# Nanobody variants at a helical face of NPr

A phenylalanine on a helix of the bacterial phosphocarrier protein NPr lay at the centre of the site studied here, with one arginine in the preceding loop and another on a neighbouring helix. The binder was a 120-residue nanobody (VHH). Nothing was assayed: all structures and effects on binding were computed predictions.

Target sequence: MQSFEYSITDDLGIHARPAGMLVRLAMNYKSEQTIARKDNSAPVSLKRIFTVMGLGVKCGDSVIISAEGEDEEQAINALQDFFRQSL

Starting nanobody: QVQLVESGGGVVQPGRSLRLSCAASGFTFDDAEDGWYRQAPGKQRELVASIAVGTGTTNYADSVKGRFTISRDNSKNTMYLQMNSLKPEDTAVYYCATFILSSTSNAVYWGQGTQVTVSS

Backbone model:
């Protein structure tokens, strides 16, 4: 399992457009990928868009992203790049 | 063309029930992840319930667990939200939403919303 923490910089947080892109990206990998709020949320699957959006992640919030599986390194690298480019 | 139309909102007394409907066209609900959101005046829109594509696994906000039930009827291409034991804090505009898995679009589609008011 690999993971990273990210502080959201998008003024709208993880809103519908980046959430859709994120879920599509996560679906390219076999690994199980999860997101949690740092401040005490249970991890939710990055392949479940409305559960991801339901975390209510806002600008300035920190999240923990995890990937576990045979392609976890590729998945975590792609996710990290996405967050840096889009969130 | 994807469309979502909510209905079933209204004004009810606390402790009563309502059932919201979301009729879909241009796609089928069994090809999508679907959900209900609500927005109270001056508040941010929040997830109420969602239902996963395929498996039909449901998820609920803590504030509605045990009172609200999301379901769908594929023969009518309609999603429902059964709202029991309604409280004044459930007052909001309720929106249905969908994310179509077979589409190449990254868009979430939203309905226009239906008002639910719970007051004495």
């Amino acid at each position: 399992m690999q993971s990273f923490e990210y502080s959201i910089t998008d003024d709208l947080g993880i809103h519908a457009r980046p959430a859709g892109m994120l879920v599509r990206l996560a679906m390219n990998y076999k690994s199980e990928q999860t997101i949690a709020r740092k401040d005490n949320s249970a991890p939710v699957s990055l392949k479940r868009i409305f559960t991801v959006m339901g975390l209510g992640v806002k600008c300035g919030d920190s999240v923990i992203i995890s990937a576990e599986g045979e392609d976890e390194e590729q998945a975590i690298n792609a996710l990290q790049d996405f967050f840096r480019q889009s969130l | 063309q994807v469309q979502l139309v909510e209905s079933g909102g209204g004004v009810v007394q606390p402790g009563r029930s309502l059932r919201l409907s979301c009729a879909a066209s241009g796609f089928t609900f069994d090809d999508a992840e679907d959900g209900w959101y609500r927005q109270a005046p001056g508040k941010q829109r929040e997830l109420v319930a969602s239902i996963a594509v395929g498996t039909g696994t449901t998820n609920y906000a803590d504030s509605v667990k045990g009172r609200f039930t999301i379901s769908r009827d594929n023969s009518k291409n309609t999603m429902y939200l059964q709202m029991n034991s309604l409280k004044p804090e459930d007052t909001a505009v309720y929106y249905c939403a969908t994310f179509i898995l077979s589409s190449t679009s990254n868009a979430v589609y939203w309905g226009q919303g239906t008002q639910v008011t719970v007051s004495s």

Numbering is sequential along each chain and follows no antibody scheme. Target residues are labelled as such, and all others belong to the nanobody.

In the starting model, NPr Phe50 was surrounded by the framework residues Tyr37 and Leu47, by Glu33 of the first binding loop (CDR1), and by Ala97, Phe99 and Val108 of CDR3. NPr Arg48 formed a salt bridge with Glu33 and met CDR2, while NPr Arg24 hydrogen-bonded to the CDR3 backbone. Each mutant was built on the best design so far, the current lead, and compared with it.

## CDR3 and the pocket around NPr Phe50

Relative to the starting design, the CDR3 mutant Asn106 to Gln was predicted to bind better. Asn106 had rested against NPr Gly20 and Met21. Glutamine kept those contacts and also reached NPr Arg24, packing against it and forming a hydrogen bond. The backbone bonds to that arginine shifted, with those from Ile100 and Leu101 lost and one from Ser102 gained. The extra methylene probably let the amide reach the arginine without leaving the helix surface. This mutant became the current lead.

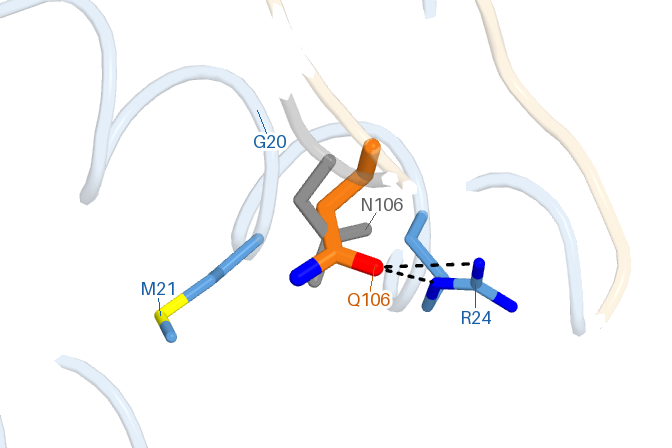
Asn106 to Gln beside NPr Gly20, Met21 and Arg24, with the old side chain in gray, the new one in orange and target residues in blue. In every panel, a dashed line is a polar contact in that particular model; the text goes by what most predictions agree on, which may be fewer bonds.

The mutant combining Gly35 to Leu in CDR1 with Thr98 to Leu in CDR3 was evaluated, and the computed verdict was strongly detrimental. Both original residues had only grazed NPr Phe50, and the mutant could not be placed reliably on the target. A glycine so near the pocket may leave no room for a side chain, but the two edits were not separated. Neither was kept.

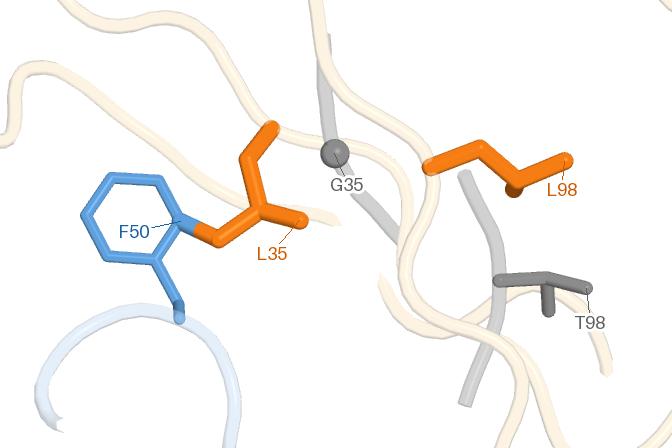
Gly35 to Leu and Thr98 to Leu, shown with NPr Phe50.

Thr57 to Tyr in CDR2 together with Leu101 to Asn in CDR3 gave a large loss in predicted affinity. In the current lead, the Thr57 backbone hydrogen-bonded to NPr Arg48, and Leu101 lay against NPr Arg24 and Met27. No dependable complex emerged for the mutant. Removing a nonpolar partner from the methionine was one plausible cost, although the bulky tyrosine could also have been responsible.

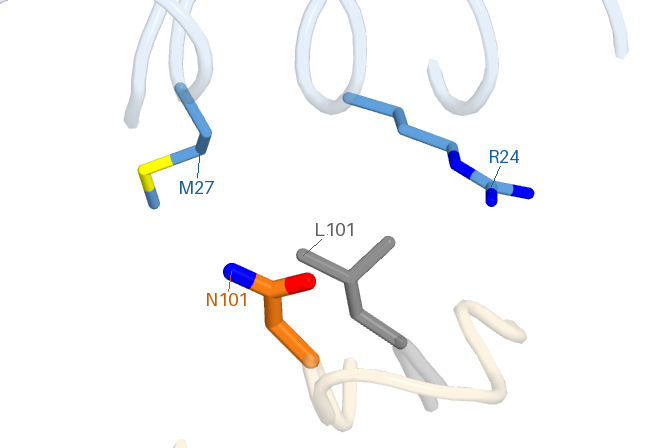
Leu101 to Asn, shown with NPr Arg24 and Met27.

Compared with the current lead, Ala97 to Leu at the base of CDR3 was expected to bind worse. Either side chain packed against NPr Phe50, but with leucine present Tyr37 lost its own packing on that residue and gained a hydrogen bond to the backbone of NPr Gly54. Gln106 and Ser102 also lost their bonds to NPr Arg24, which returned to the backbone of Ile100 and Leu101. In this background, the added bulk appeared to displace useful contacts, and alanine was retained.

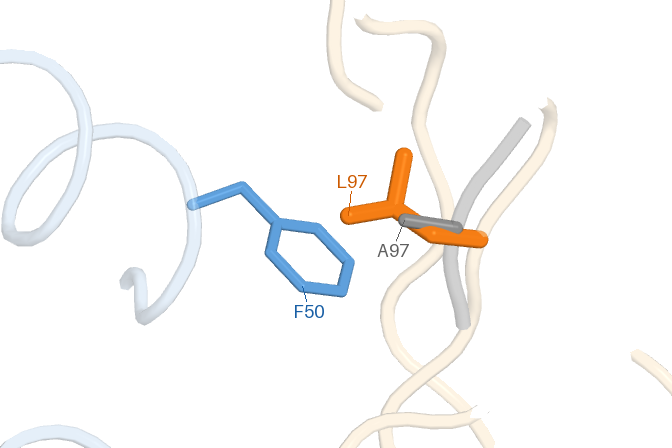
Ala97 to Leu beside NPr Phe50.

For Asp34 to Glu in CDR1, the modelled verdict was detrimental. Both acids made only marginal contact with NPr Phe50, and the sole change was that neighbouring Glu33 no longer packed against NPr Ile49. The longer side chain may have disturbed the seating of CDR1, so that an edit preserving charge still carried a cost.

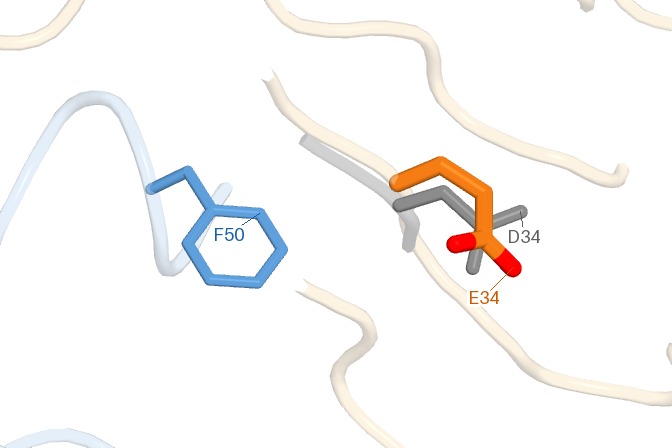
Asp34 to Glu, shown with NPr Phe50.

## The loops facing NPr Arg24 and Arg48

Ser103 to Trp in CDR3, modelled against the target, produced a large loss in affinity. Serine had only brushed NPr Arg24 in the current lead, whereas the tryptophan backbone formed a hydrogen bond to it. Nothing was lost elsewhere, so the contacts did not explain the result.

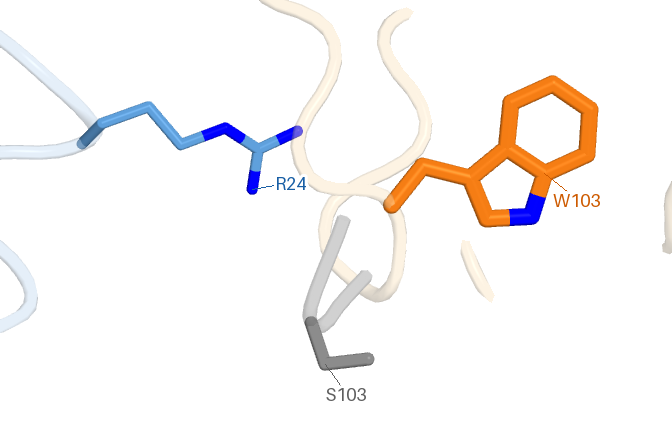
Ser103 to Trp near NPr Arg24, with the old binder laid onto the new pose.

Relative to the current lead, the mutant carrying Gly35 to Leu and Leu101 to Tyr was predicted to bind far worse. It enlarged both the glycine bordering NPr Phe50 and the leucine resting on NPr Arg24 and Met27, and its position on the target was too uncertain for new contacts to be read. Both mutants containing Leu35 had now fared badly, which suggested crowding there without isolating it.

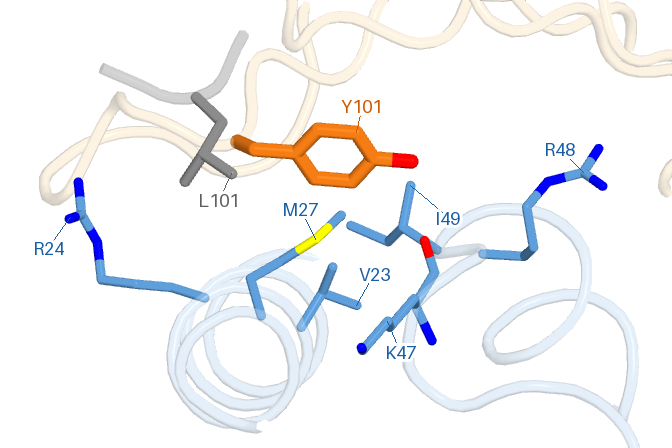
Leu101 to Tyr, with the mutant laid onto the earlier design's pose, among NPr Val23, Arg24, Met27, Lys47, Arg48 and Ile49.

Asp31 to Pro in CDR1 and Thr57 to Asp in CDR2 were evaluated together, and the computed verdict was beneficial. Position 31 had no persistent target contact before or after. Position 57 exchanged its backbone hydrogen bond to NPr Arg48 for a glancing contact, and framework Trp110 settled against NPr Met53, as it had in the starting model. Proline may have stiffened CDR1, or aspartate may have suited the positive charge nearby, but neither could be credited alone. Both edits joined Gln106 in the current lead.

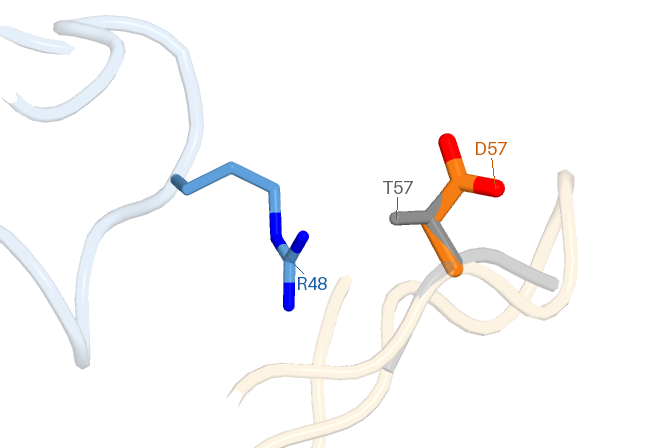
Thr57 to Asp beside NPr Arg48.

The mutant with Asp34 to Asn and Gln106 to Asp showed a large drop in predicted affinity. Position 34 stayed at the fringe of NPr Phe50. Asp106 formed a salt bridge with NPr Arg24 but gave up the glutamine's packing on NPr Gly20 and Met21, and Trp110 left NPr Met53. Charged groups pay a price for shedding water, so the new ion pair may not have repaid the lost packing. The edit at position 34 could also have contributed.

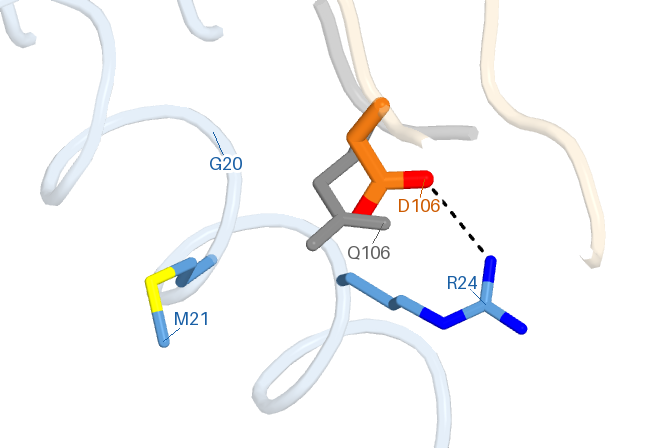
Gln106 to Asp, shown with NPr Gly20, Met21 and Arg24.

Against the current lead, Asp57 to Glu combined with Gln106 to Asp was expected to bind far worse. Glu57 reached NPr Arg48 to make a salt bridge, and Asp106 again paired with NPr Arg24. However, packing was lost between position 106 and NPr Gly20 and Met21, between Leu47 and NPr Thr51, and between Trp110 and NPr Met53. Asp106, shared with the preceding mutant, was the likelier cause. Matching both arginines with acids evidently did not compensate.

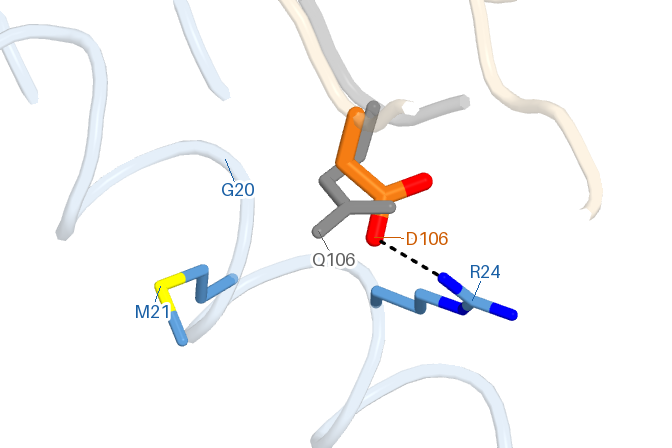
Gln106 to Asp in the mutant also carrying Glu57, with NPr Gly20, Met21 and Arg24.

For Asn59 to Ala in CDR2 with Gln106 to Arg, the predicted effect was detrimental. Asn59 had hydrogen-bonded to NPr Arg48 and leaned on NPr Thr51, and alanine scarcely reached either. Arg106 still covered NPr Gly20, Met21 and Arg24 but lacked the hydrogen bond, as might be expected of a side chain that donates such bonds and cannot readily accept them. Trp110 also lost NPr Met53. Either missing bond, or repulsion between the arginines, could have accounted for the decline.

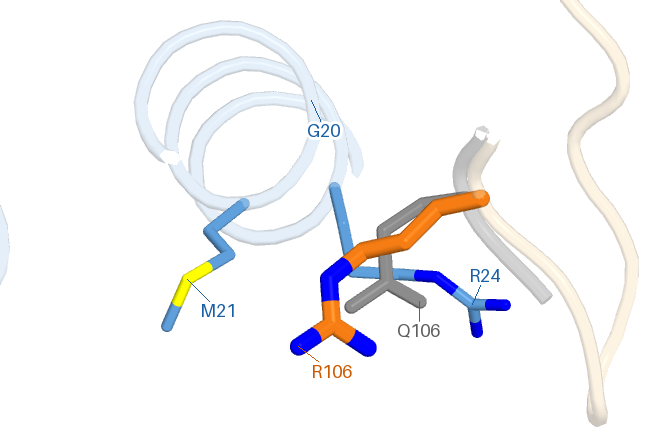
Gln106 to Arg beside NPr Gly20, Met21 and Arg24.

## CDR3 along the target helices

Ala52 to Asp in CDR2 with Phe99 to Leu in CDR3 gave a large loss in computed affinity. Ala52 had sat against NPr Arg48, while the Phe99 ring spanned NPr Gly20 and Val23 on one helix and NPr Ile49 and Phe50 on the other. The mutant yielded no trustworthy bound structure. Leucine may have been too small to bridge the helices, or aspartate may have fitted poorly in place of a methyl group.

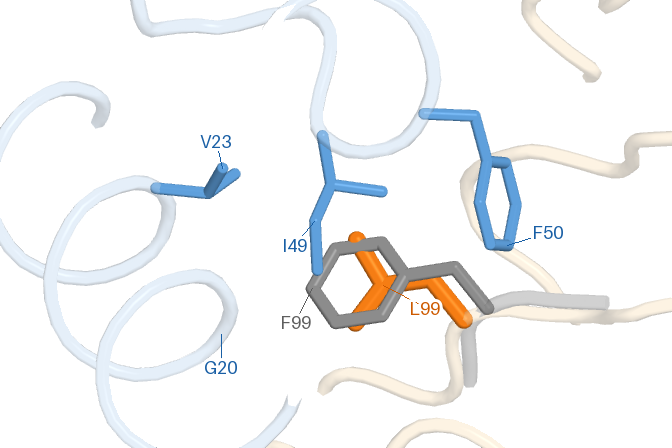
Phe99 to Leu among NPr Gly20, Val23, Ile49 and Phe50.

Relative to the current lead, Phe99 to Thr with Leu101 to Glu was predicted to bind far worse. Threonine still touched NPr Ile49 and Phe50 but fell short of NPr Gly20 and Val23. Glu101 traded packing on NPr Arg24 and Met27 for a salbridge to the arginine. The loop also rearranged: Ser105 moved from NPr Arg24 to NPr Met21, and Gln106 lost its packing on NPr Gly20 and Met21 while gaining a backbone bond to the glycine. Polar contacts again seemed a poor substitute for nonpolar cover on this helix.

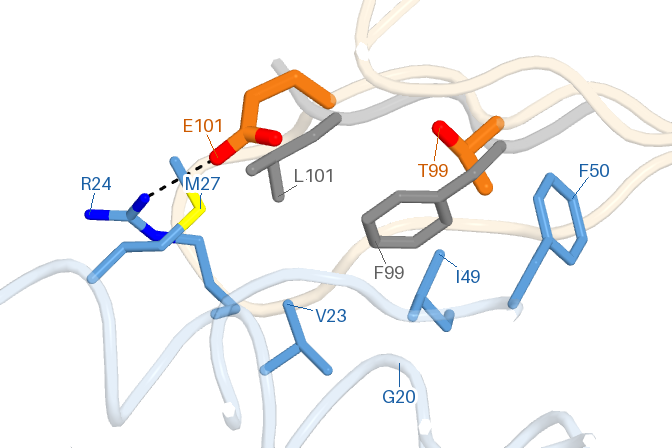
Phe99 to Thr and Leu101 to Glu, with NPr Gly20, Val23, Arg24, Met27, Ile49 and Phe50.

The mutant pairing Thr58 to Gly in CDR2 with Ser103 to Gly was evaluated, and the modelled effect was essentially inconsequential. Position 58 remained at the edge of NPr Arg48. Gly103 gained a backbone hydrogen bond to NPr Arg24 as Ser102 lost one, apparently an even exchange. Neither original side chain seemed essential, and the current lead was retained.

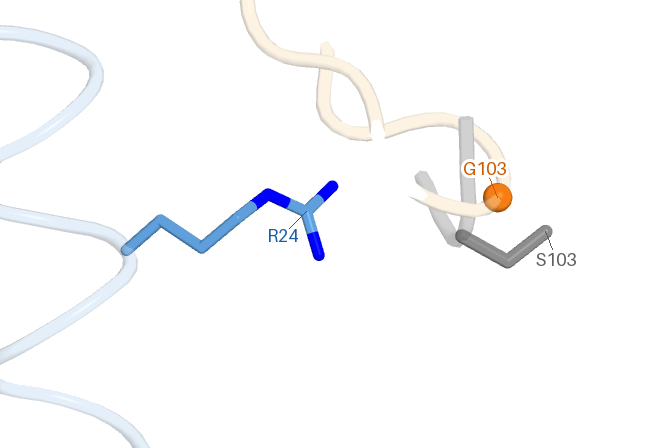
Ser103 to Gly beside NPr Arg24.

Ser105 to Lys in CDR3 gave no appreciable change in predicted affinity. The serine backbone had hydrogen-bonded to NPr Arg24, whereas lysine made only slight contact. That particular bond was probably dispensable, perhaps because Gln106 and the rest of the loop still held the arginine. The edit was not carried forward.

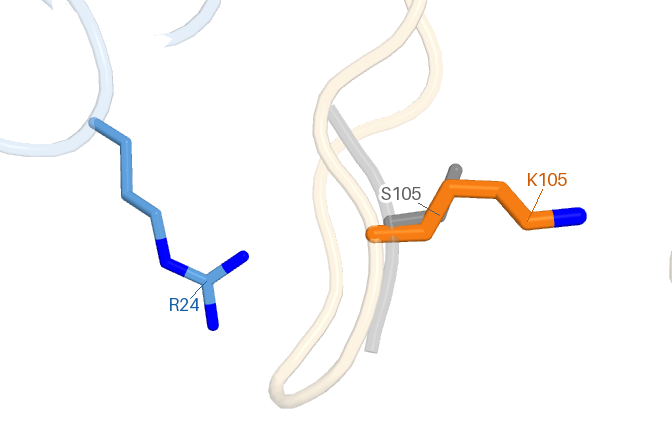
Ser105 to Lys, shown with NPr Arg24.

## The loop bases beside NPr Phe50

Compared with the current lead, Gly35 to Ile with Ser103 to Met was expected to bind far worse. Met103, like serine, hardly met NPr Arg24. Ile35 pressed on NPr Phe50, where Ser50 also gained packing and Glu33 gained a bond to the backbone. However, Tyr37 lost both its packing and its hydrogen bond there, and Leu47 shifted from NPr Thr51 to NPr Met53. Isoleucine may have pushed the phenylalanine away from the framework, although a cost from the larger residue at 103 could not be excluded.

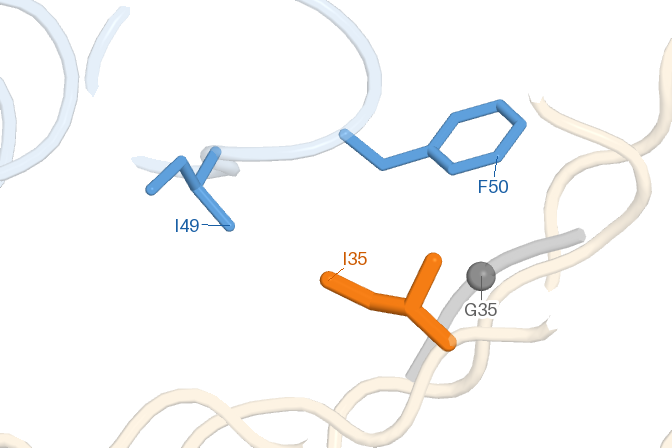
Gly35 to Ile beside NPr Ile49 and Phe50.

For Ala97 to Leu together with Thr98 to Arg, the computed verdict was beneficial. Leu97 packed against NPr Phe50 as alanine had, and Arg98 remained as peripheral to it as threonine. Glu33 and Tyr37 gained hydrogen bonds to the backbone of NPr Phe50 and Gly54, respectively, and Ser50 closed onto NPr Phe50. Ser102 and Ser105 lost their backbone bonds to NPr Arg24, and Trp110 left NPr Met53.

In contrast to the single Leu97 mutant, Tyr37 kept its packing and Gln106 its hydrogen bond, which may explain the reversal. Arg98 could have enabled this, but so could Pro31 and Asp57, which had been added in the meantime. Both edits were kept.

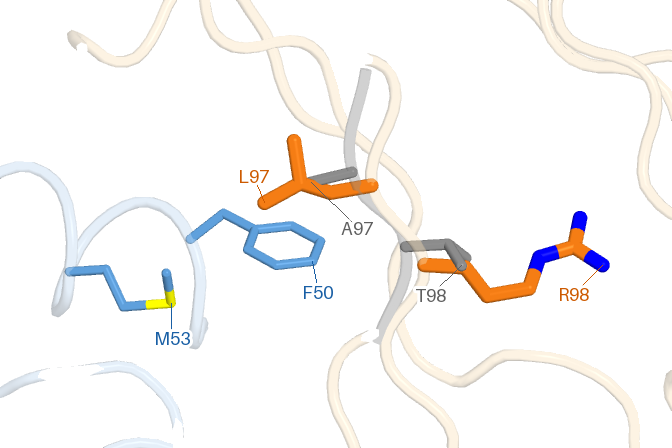
Ala97 to Leu and Thr98 to Arg, with NPr Phe50 and Met53.

## The interface as a whole

The best design carried Asp31 to Pro, Thr57 to Asp, Ala97 to Leu, Thr98 to Arg and Asn106 to Gln. It was predicted to bind far better than the starting nanobody, and its interface was modelled with confidence.

Final nanobody: QVQLVESGGGVVQPGRSLRLSCAASGFTFDPAEDGWYRQAPGKQRELVASIAVGTGDTNYADSVKGRFTISRDNSKNTMYLQMNSLKPEDTAVYYCLRFILSSTSQAVYWGQGTQVTVSS

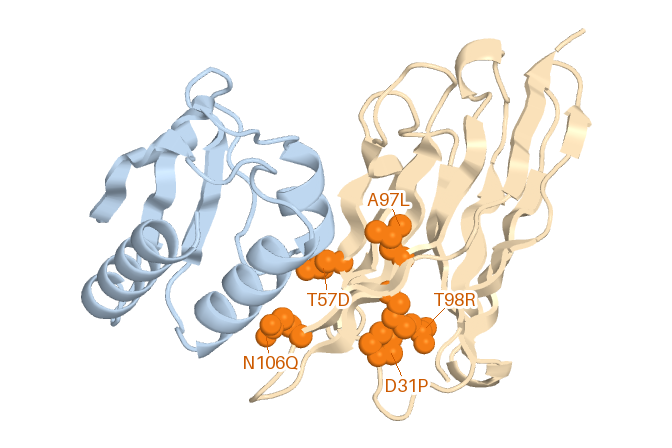
The final complex, with NPr in pale blue, the nanobody in pale orange and the side chains that differ from the start as orange spheres.

The predictions favored a close-fitting pocket for NPr Phe50, lined by Tyr37, Leu47, Phe99 and Val108, with glycine left at 35. Leucine at 97 was favored only in the company of Arg98, Pro31 and Asp57. Beside the pocket, NPr Arg48 was held by the charge of Glu33, the small polar side chains of Ser50 and Asn59, and the Asp57 backbone. Several of these positions were never varied, so their roles rested on the models alone.

Along the helix bearing NPr Arg24, the predictions favored an aromatic ring at 99, an aliphatic leucine at 101, and a neutral amide at 106 long enough both to pack and to hydrogen-bond. They disfavored glutamate at 34 and tryptophan at 103. On the less direct evidence of paired edits, they also disfavored bulk at 35, smaller residues at 99, and salt bridges gained at the expense of nonpolar packing.